# Reading the interface between a minibinder and a DUF5615 protein

The surface this binder covers combines exposed backbone along a strand and its neighboring loop with hydrophobic and polar side chains on the flanking helices. It belongs to a DUF5615 domain-containing protein from Candidatus Roizmanbacteria.

Target sequence, possibly one domain of the protein: MLDENIDVRLASYLKNQGFSVSFSPKGIGDQSVIELAQKEKRIFISNDVDFTDTLLYPPKMFFGIIIFRIHPPRLDKLITSLTQLLTKLPSKTIKGKSFLLHENGYILIE

Starting minibinder, 92 residues: QGVLIPYLEEEEEERQAKLKKVLELMEKLKQGKITAKELVKEFGKIMEKTKSKNVASLLNLPVTVFLMQNGYEKEAARAQKVHQEWAKRQAQ

All structures and binding outcomes here are computed predictions, and none comes from a laboratory measurement. Each step changes the best design so far, called the reference, and is compared with it.

## The first helix and the loop before it

Step 1. What happens when the binder takes R15→Y in its first helix and H83→M in its fourth?

Result: Predicted affinity is higher, and both changes enter the reference. R15 hydrogen-bonds to the backbone of target L86 and L89, whereas tyrosine only grazes target L86 and T87. Methionine settles against target G18, which histidine merely brushes, and binder P62 replaces L23 against target T87. Better packing may outweigh the lost bonds, but neither change can take sole credit.

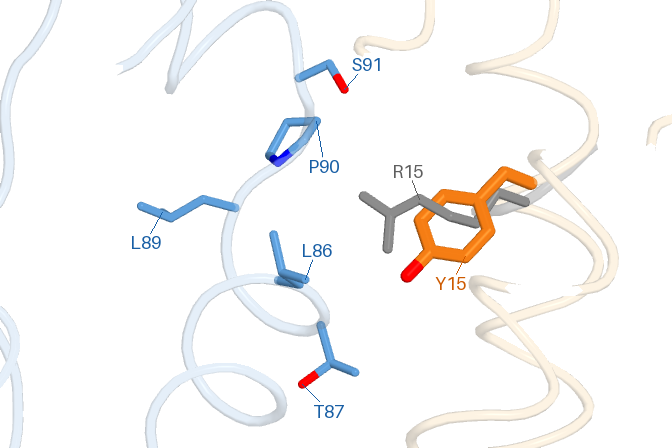
R15→Y near target L86, T87 and L89, with the old side chain gray, the new one orange and target residues blue. The close-ups each come from a single predicted structure, whose polar contacts are dashed; the text follows the consensus of the predictions, so the two can differ.

Step 2. How does the binder fare with L8→M in the loop and E12→D in the first helix?

Result: The pair is predicted to impair binding severely. L8 and E12 both hydrogen-bond to target S91, and E12 also rests on target P90. Neither replacement holds a lasting contact. Aspartate keeps the charge but is one carbon shorter, so reach may matter.

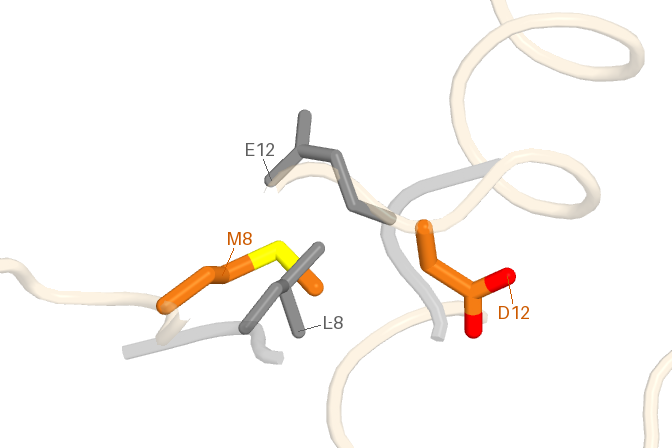
E12→D and L8→M, with the old binder laid onto the new pose and no target residue near enough to draw.

Step 3. What about L8→I, paired with Q69→M in the third helix?

Result: Predicted affinity is about the same, so the reference stays. Isoleucine loses the backbone hydrogen bond to target S91, suggesting that this bond is dispensable. Methionine trades a hydrogen bond with target T80 for packing, plausible because threonine offers both a hydroxyl and a methyl group.

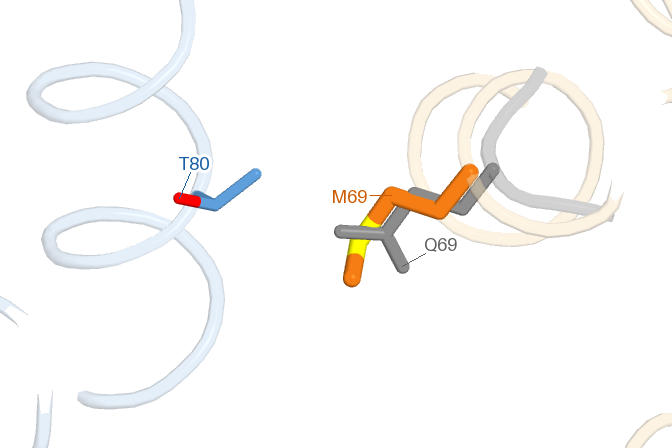
Q69→M beside target T80.

## The strand and the helices beside it

Step 4. What follows from L4→I in the binder's strand together with Y15→K?

Result: The predicted effect is strongly negative, and the binder can no longer be placed reliably. In the reference, L4 nestles among target S22, L36, A37, R42 and F44. Isoleucine branches nearer the backbone and might fit poorly there, though the new charge at binder position 15 could also be responsible.

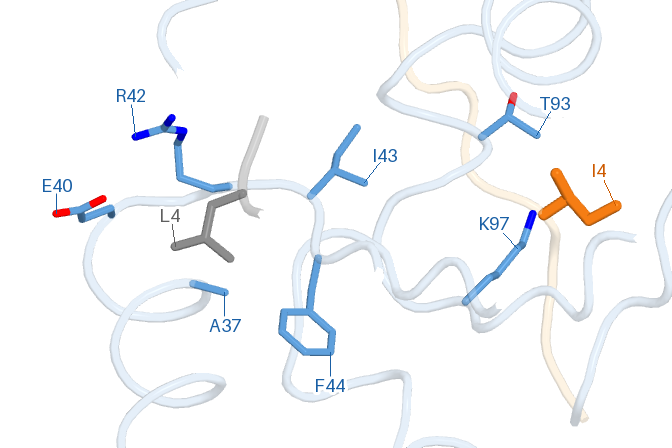
L4→I laid onto the earlier pose, near target A37, R42 and F44.

Step 5. How do L58→Y in the third helix and Q90→M in the fourth affect the design?

Result: They are predicted to improve binding, and both are carried forward. Tyrosine, like leucine, lies against target F19 and may suit it as an aromatic partner. Binder position 90 has no persistent contact before or after. Elsewhere, binder V3 gains target F23 and P6 gains target S20, while I5 leaves target L86 and P62 leaves target T83, so the benefit may reflect a broader adjustment.

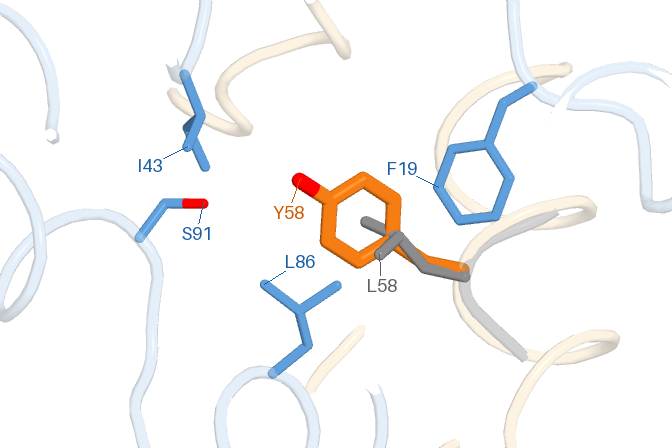
L58→Y among target F19, I43, L86 and S91.

Step 6. Suppose the strand takes V3→F and the third helix L61→V: what then?

Result: The predicted effect is neutral, and neither change is kept. Phenylalanine retains valine's contacts and extends its packing to target D7, L14, V21 and I45. The smaller V61 exchanges target L14 for Q17. There seems to be room for a ring at binder position 3, but the added contact brings no net gain in this pairing.

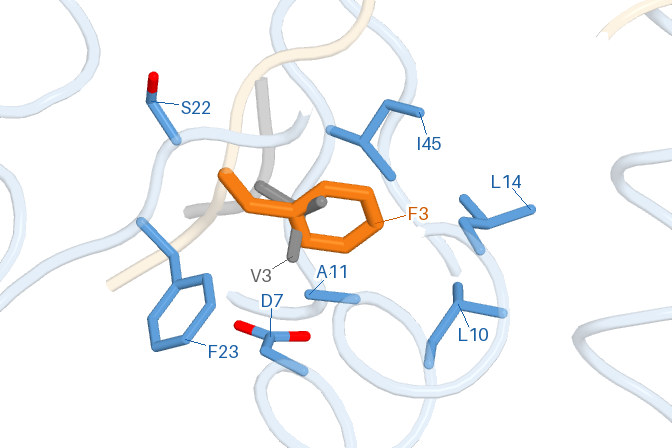
V3→F surrounded by target D7, L10, A11, L14, F23 and I45.

Step 7. What do the adjacent first-helix changes Y15→F and Q16→I do?

Result: They are expected to hurt badly, and no dependable bound arrangement emerges. In the reference, Y15 only skims target L86 and T87, and Q16 skims target P90. Both changes remove polar groups, but such faint contacts do not explain the loss.

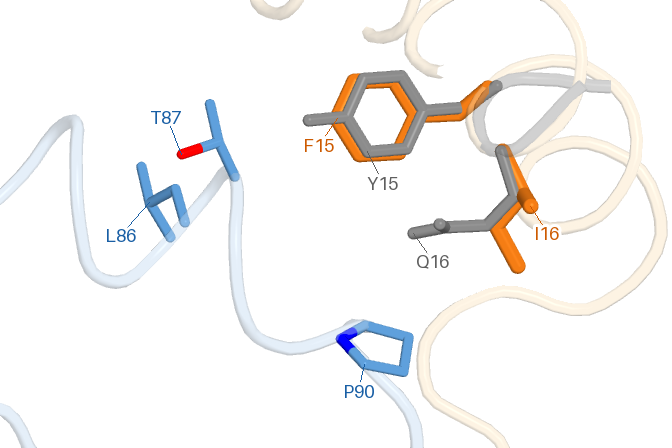
Y15→F and Q16→I laid onto the earlier pose, near target L86, T87 and P90.

Step 8. Where does Y7→L in the loop, combined with L61→Y, leave the binder?

Result: Predicted affinity is much lower. Y7 spreads across target I43, F63, S91, K92 and K95, whereas leucine reaches only S91. Y61 adds contacts with target Y13, Q17 and L86 and a hydrogen bond to target T83. Losing the loop's broad ring is a plausible cause, although the bulkier Y61 could also disturb the fit.

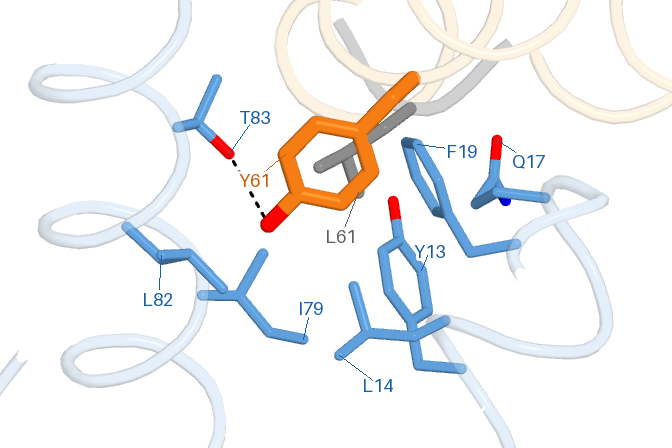
L61→Y among target Y13, L14, Q17, F19 and T83.

Step 9. How does the design respond to L4→Q and M83→A?

Result: Predicted binding hardly moves, and the reference stands. Glutamine preserves the backbone bonds and most of leucine's packing, adding hydrogen bonds to the backbone of target V33 and A37. These may offset the cost of burying an amide. Alanine gives up what is by now only a light touch on target Q17 and G18.

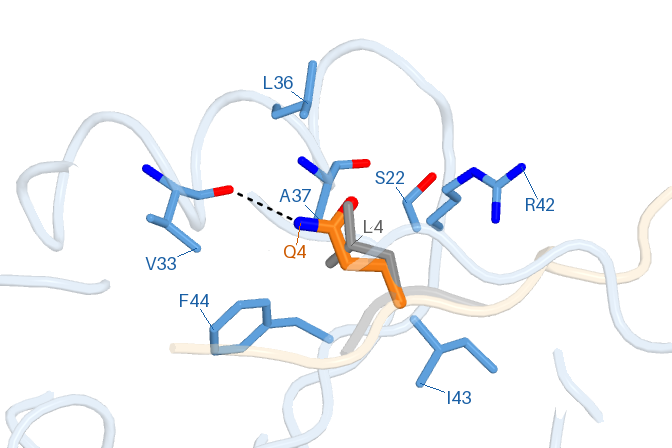
L4→Q beside target S22, V33, A37, R42 and F44.

## The binder's N-terminal region and the target's loops

Step 10. What comes of E12→A alongside P62→N in the third helix?

Result: A large drop in affinity is predicted, with no trustworthy placement of the binder. Alanine cannot make glutamate's side-chain hydrogen bonds to target S91, and asparagine puts a polar group where proline rests on target T87. Either could contribute.

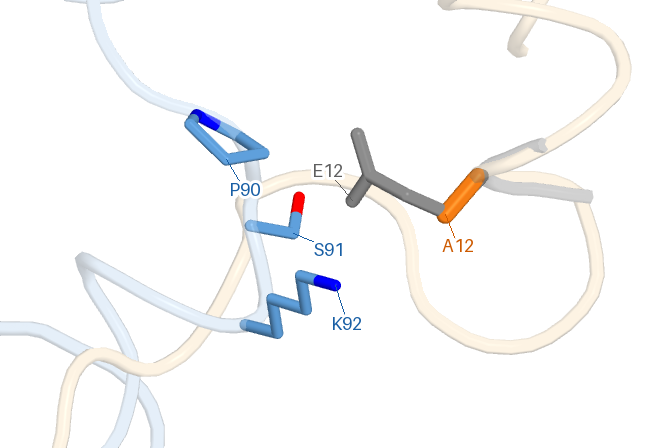
E12→A laid onto the earlier pose, near target P90, S91 and K92.

Step 11. What if Q1→N at the binder's tip accompanies Y7→G?

Result: Binding is predicted to be greatly impaired. Q1 makes a backbone hydrogen bond to target S46, but asparagine ends up grazing target S91, suggesting a displaced tip. Glycine holds none of tyrosine's contacts, and binder E12 loses a hydrogen bond to target S91. As in step 8, the missing ring may leave this segment unanchored.

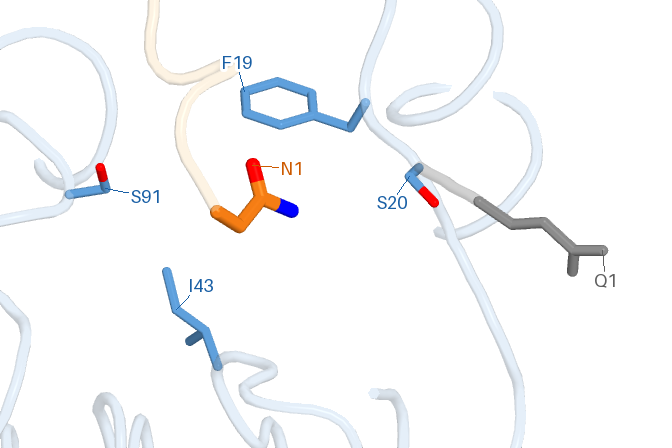
Q1→N with the old binder laid onto the new pose, near target F19, S20, I43 and S91.

Step 12. How do I5→D in the strand and S57→D in the third helix play out?

Result: Predicted affinity is far lower, and the binding geometry becomes uncertain. In the reference, I5 lies against target F19 and I45, and S57 against target G18 and F19. Burying carboxylates on this largely nonpolar surface is probably costly, since they must shed water to get there.

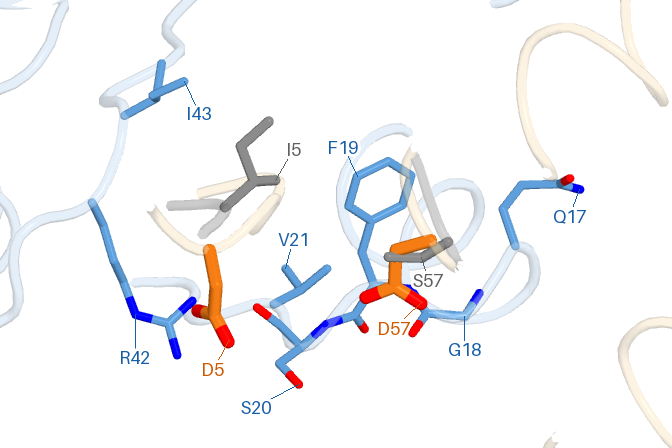
I5→D and S57→D laid onto the earlier pose, near target G18, F19 and I43.

Step 13. What is the effect of P6→H at the strand's end with E12→T?

Result: This combination is expected to hurt considerably. Proline rests on target S20, while histidine bonds to that residue's backbone and leans on target F19. Threonine loses glutamate's hold on target P90 and S91, again suggesting that a short side chain cannot span the gap.

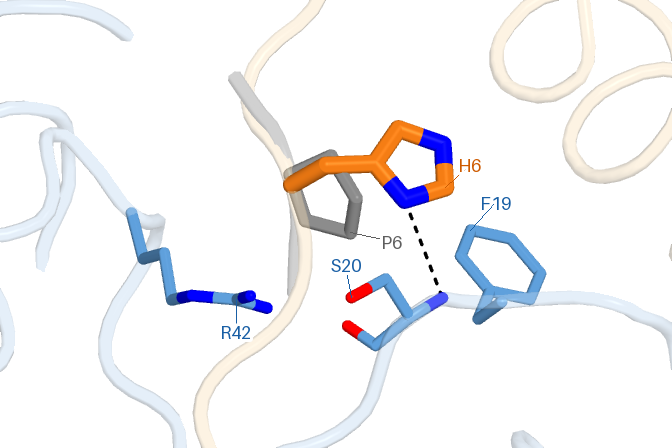
P6→H beside target F19, S20 and R42.

Step 14. How does a variant with L4→F and Y15→L compare?

Result: It is roughly level in predicted affinity and is not adopted. Phenylalanine keeps the backbone bonds and most of the packing, and reaches target S24 and V33. Leucine drops tyrosine's faint contacts. Binder position 4 thus seems to accept leucine, glutamine and phenylalanine, none of which branches at the first side-chain carbon as isoleucine does.

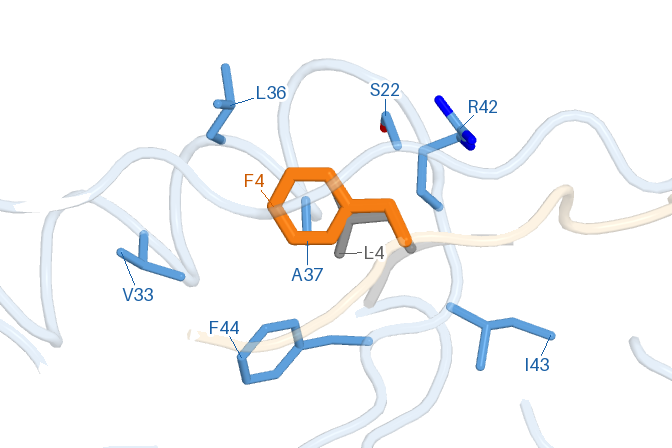
L4→F among target V33, L36, A37, R42 and F44.

Step 15. And what happens with P6→N and E12→Q?

Result: The predicted effect is negative. Asparagine adds hydrogen bonds to the backbone of target S20 and contact with target F19. Glutamine still bonds to target S91 but loses the bond to its backbone and the contact with target P90. Keeping glutamate's length may explain why the loss is milder than with shorter replacements, though the partner changes differ.

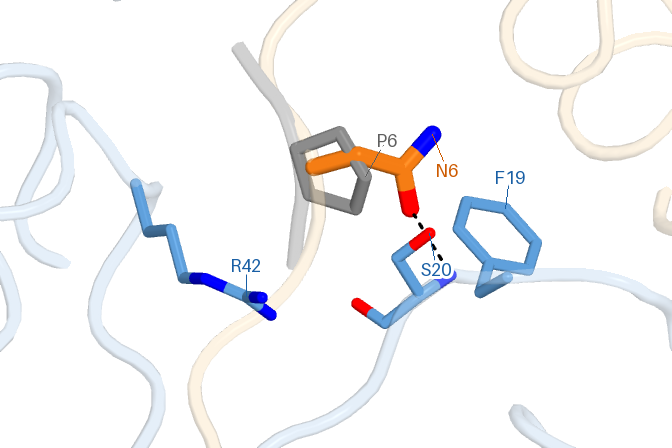
P6→N next to target F19, S20 and R42.

## The fourth helix

Step 16. What do Q80→F and M83→E bring to the binder's fourth helix?

Result: They are predicted to impair binding sharply, leaving no convincing model of the complex. Phenylalanine cannot reproduce glutamine's hydrogen bond to the backbone of target N16, and glutamate would bring a charge near target Q17 and G18. Their effects cannot be separated.

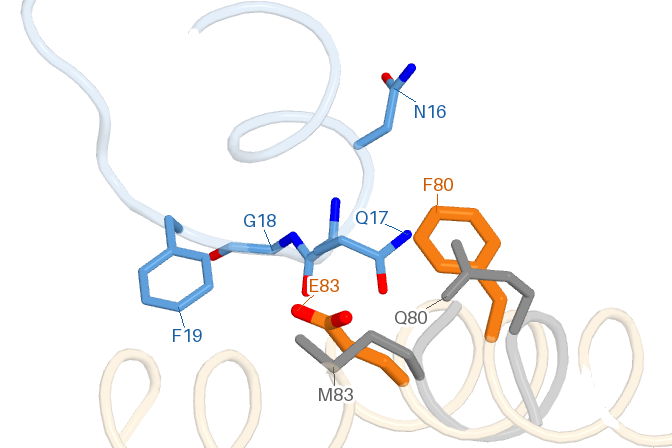
Q80→F and M83→E laid onto the earlier pose, near target N16, Q17, G18 and F19.

## The interface as a whole

The best design is the reference from step 5, carrying R15→Y, L58→Y, H83→M and Q90→M. Its predicted affinity is much higher than the starting design's, and its interface is modelled with confidence.

Final sequence: QGVLIPYLEEEEEEYQAKLKKVLELMEKLKQGKITAKELVKEFGKIMEKTKSKNVASYLNLPVTVFLMQNGYEKEAARAQKVMQEWAKRMAQ

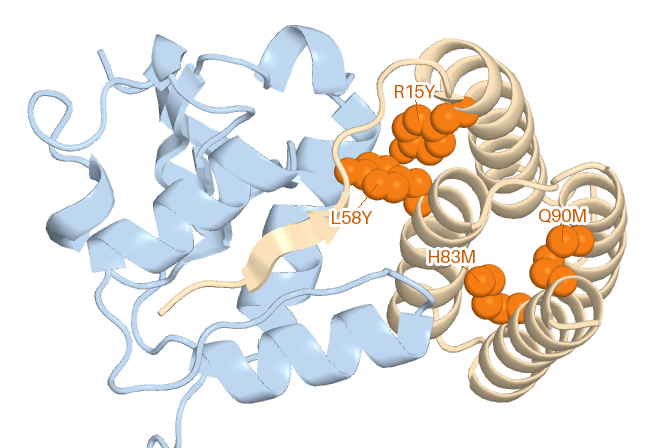
The final complex, with the target pale blue, the binder pale orange and side chains that differ from the start as orange spheres.

The predictions favor a binder whose residues 2 to 5 pair, backbone to backbone, with target S22, S24, I43 and I45. Because the changes come in pairs, side-chain preferences are inferences. Binder position 3 suits valine or phenylalanine, position 4 leucine, glutamine or phenylalanine, and position 5 a hydrophobic residue such as isoleucine. Beyond the strand, the models favor tyrosine at 7 and a full-length glutamate at 12, both engaging the region around target S91.

Along the binder's later helices, they favor small, neutral S57, aromatic Y58 and an aliphatic residue at 61 around target F19, with P62 against target T87. Polar N60, T64 and Q80 supply hydrogen bonds to target Q17 and N16.

The predictions argue against shortening binder E12, removing the Y7 ring, or placing acidic side chains near target Q17, G18 and F19. Isoleucine at binder position 4 also calls for caution, as do changes at 15 and 16, where sparse contact is no guarantee of tolerance.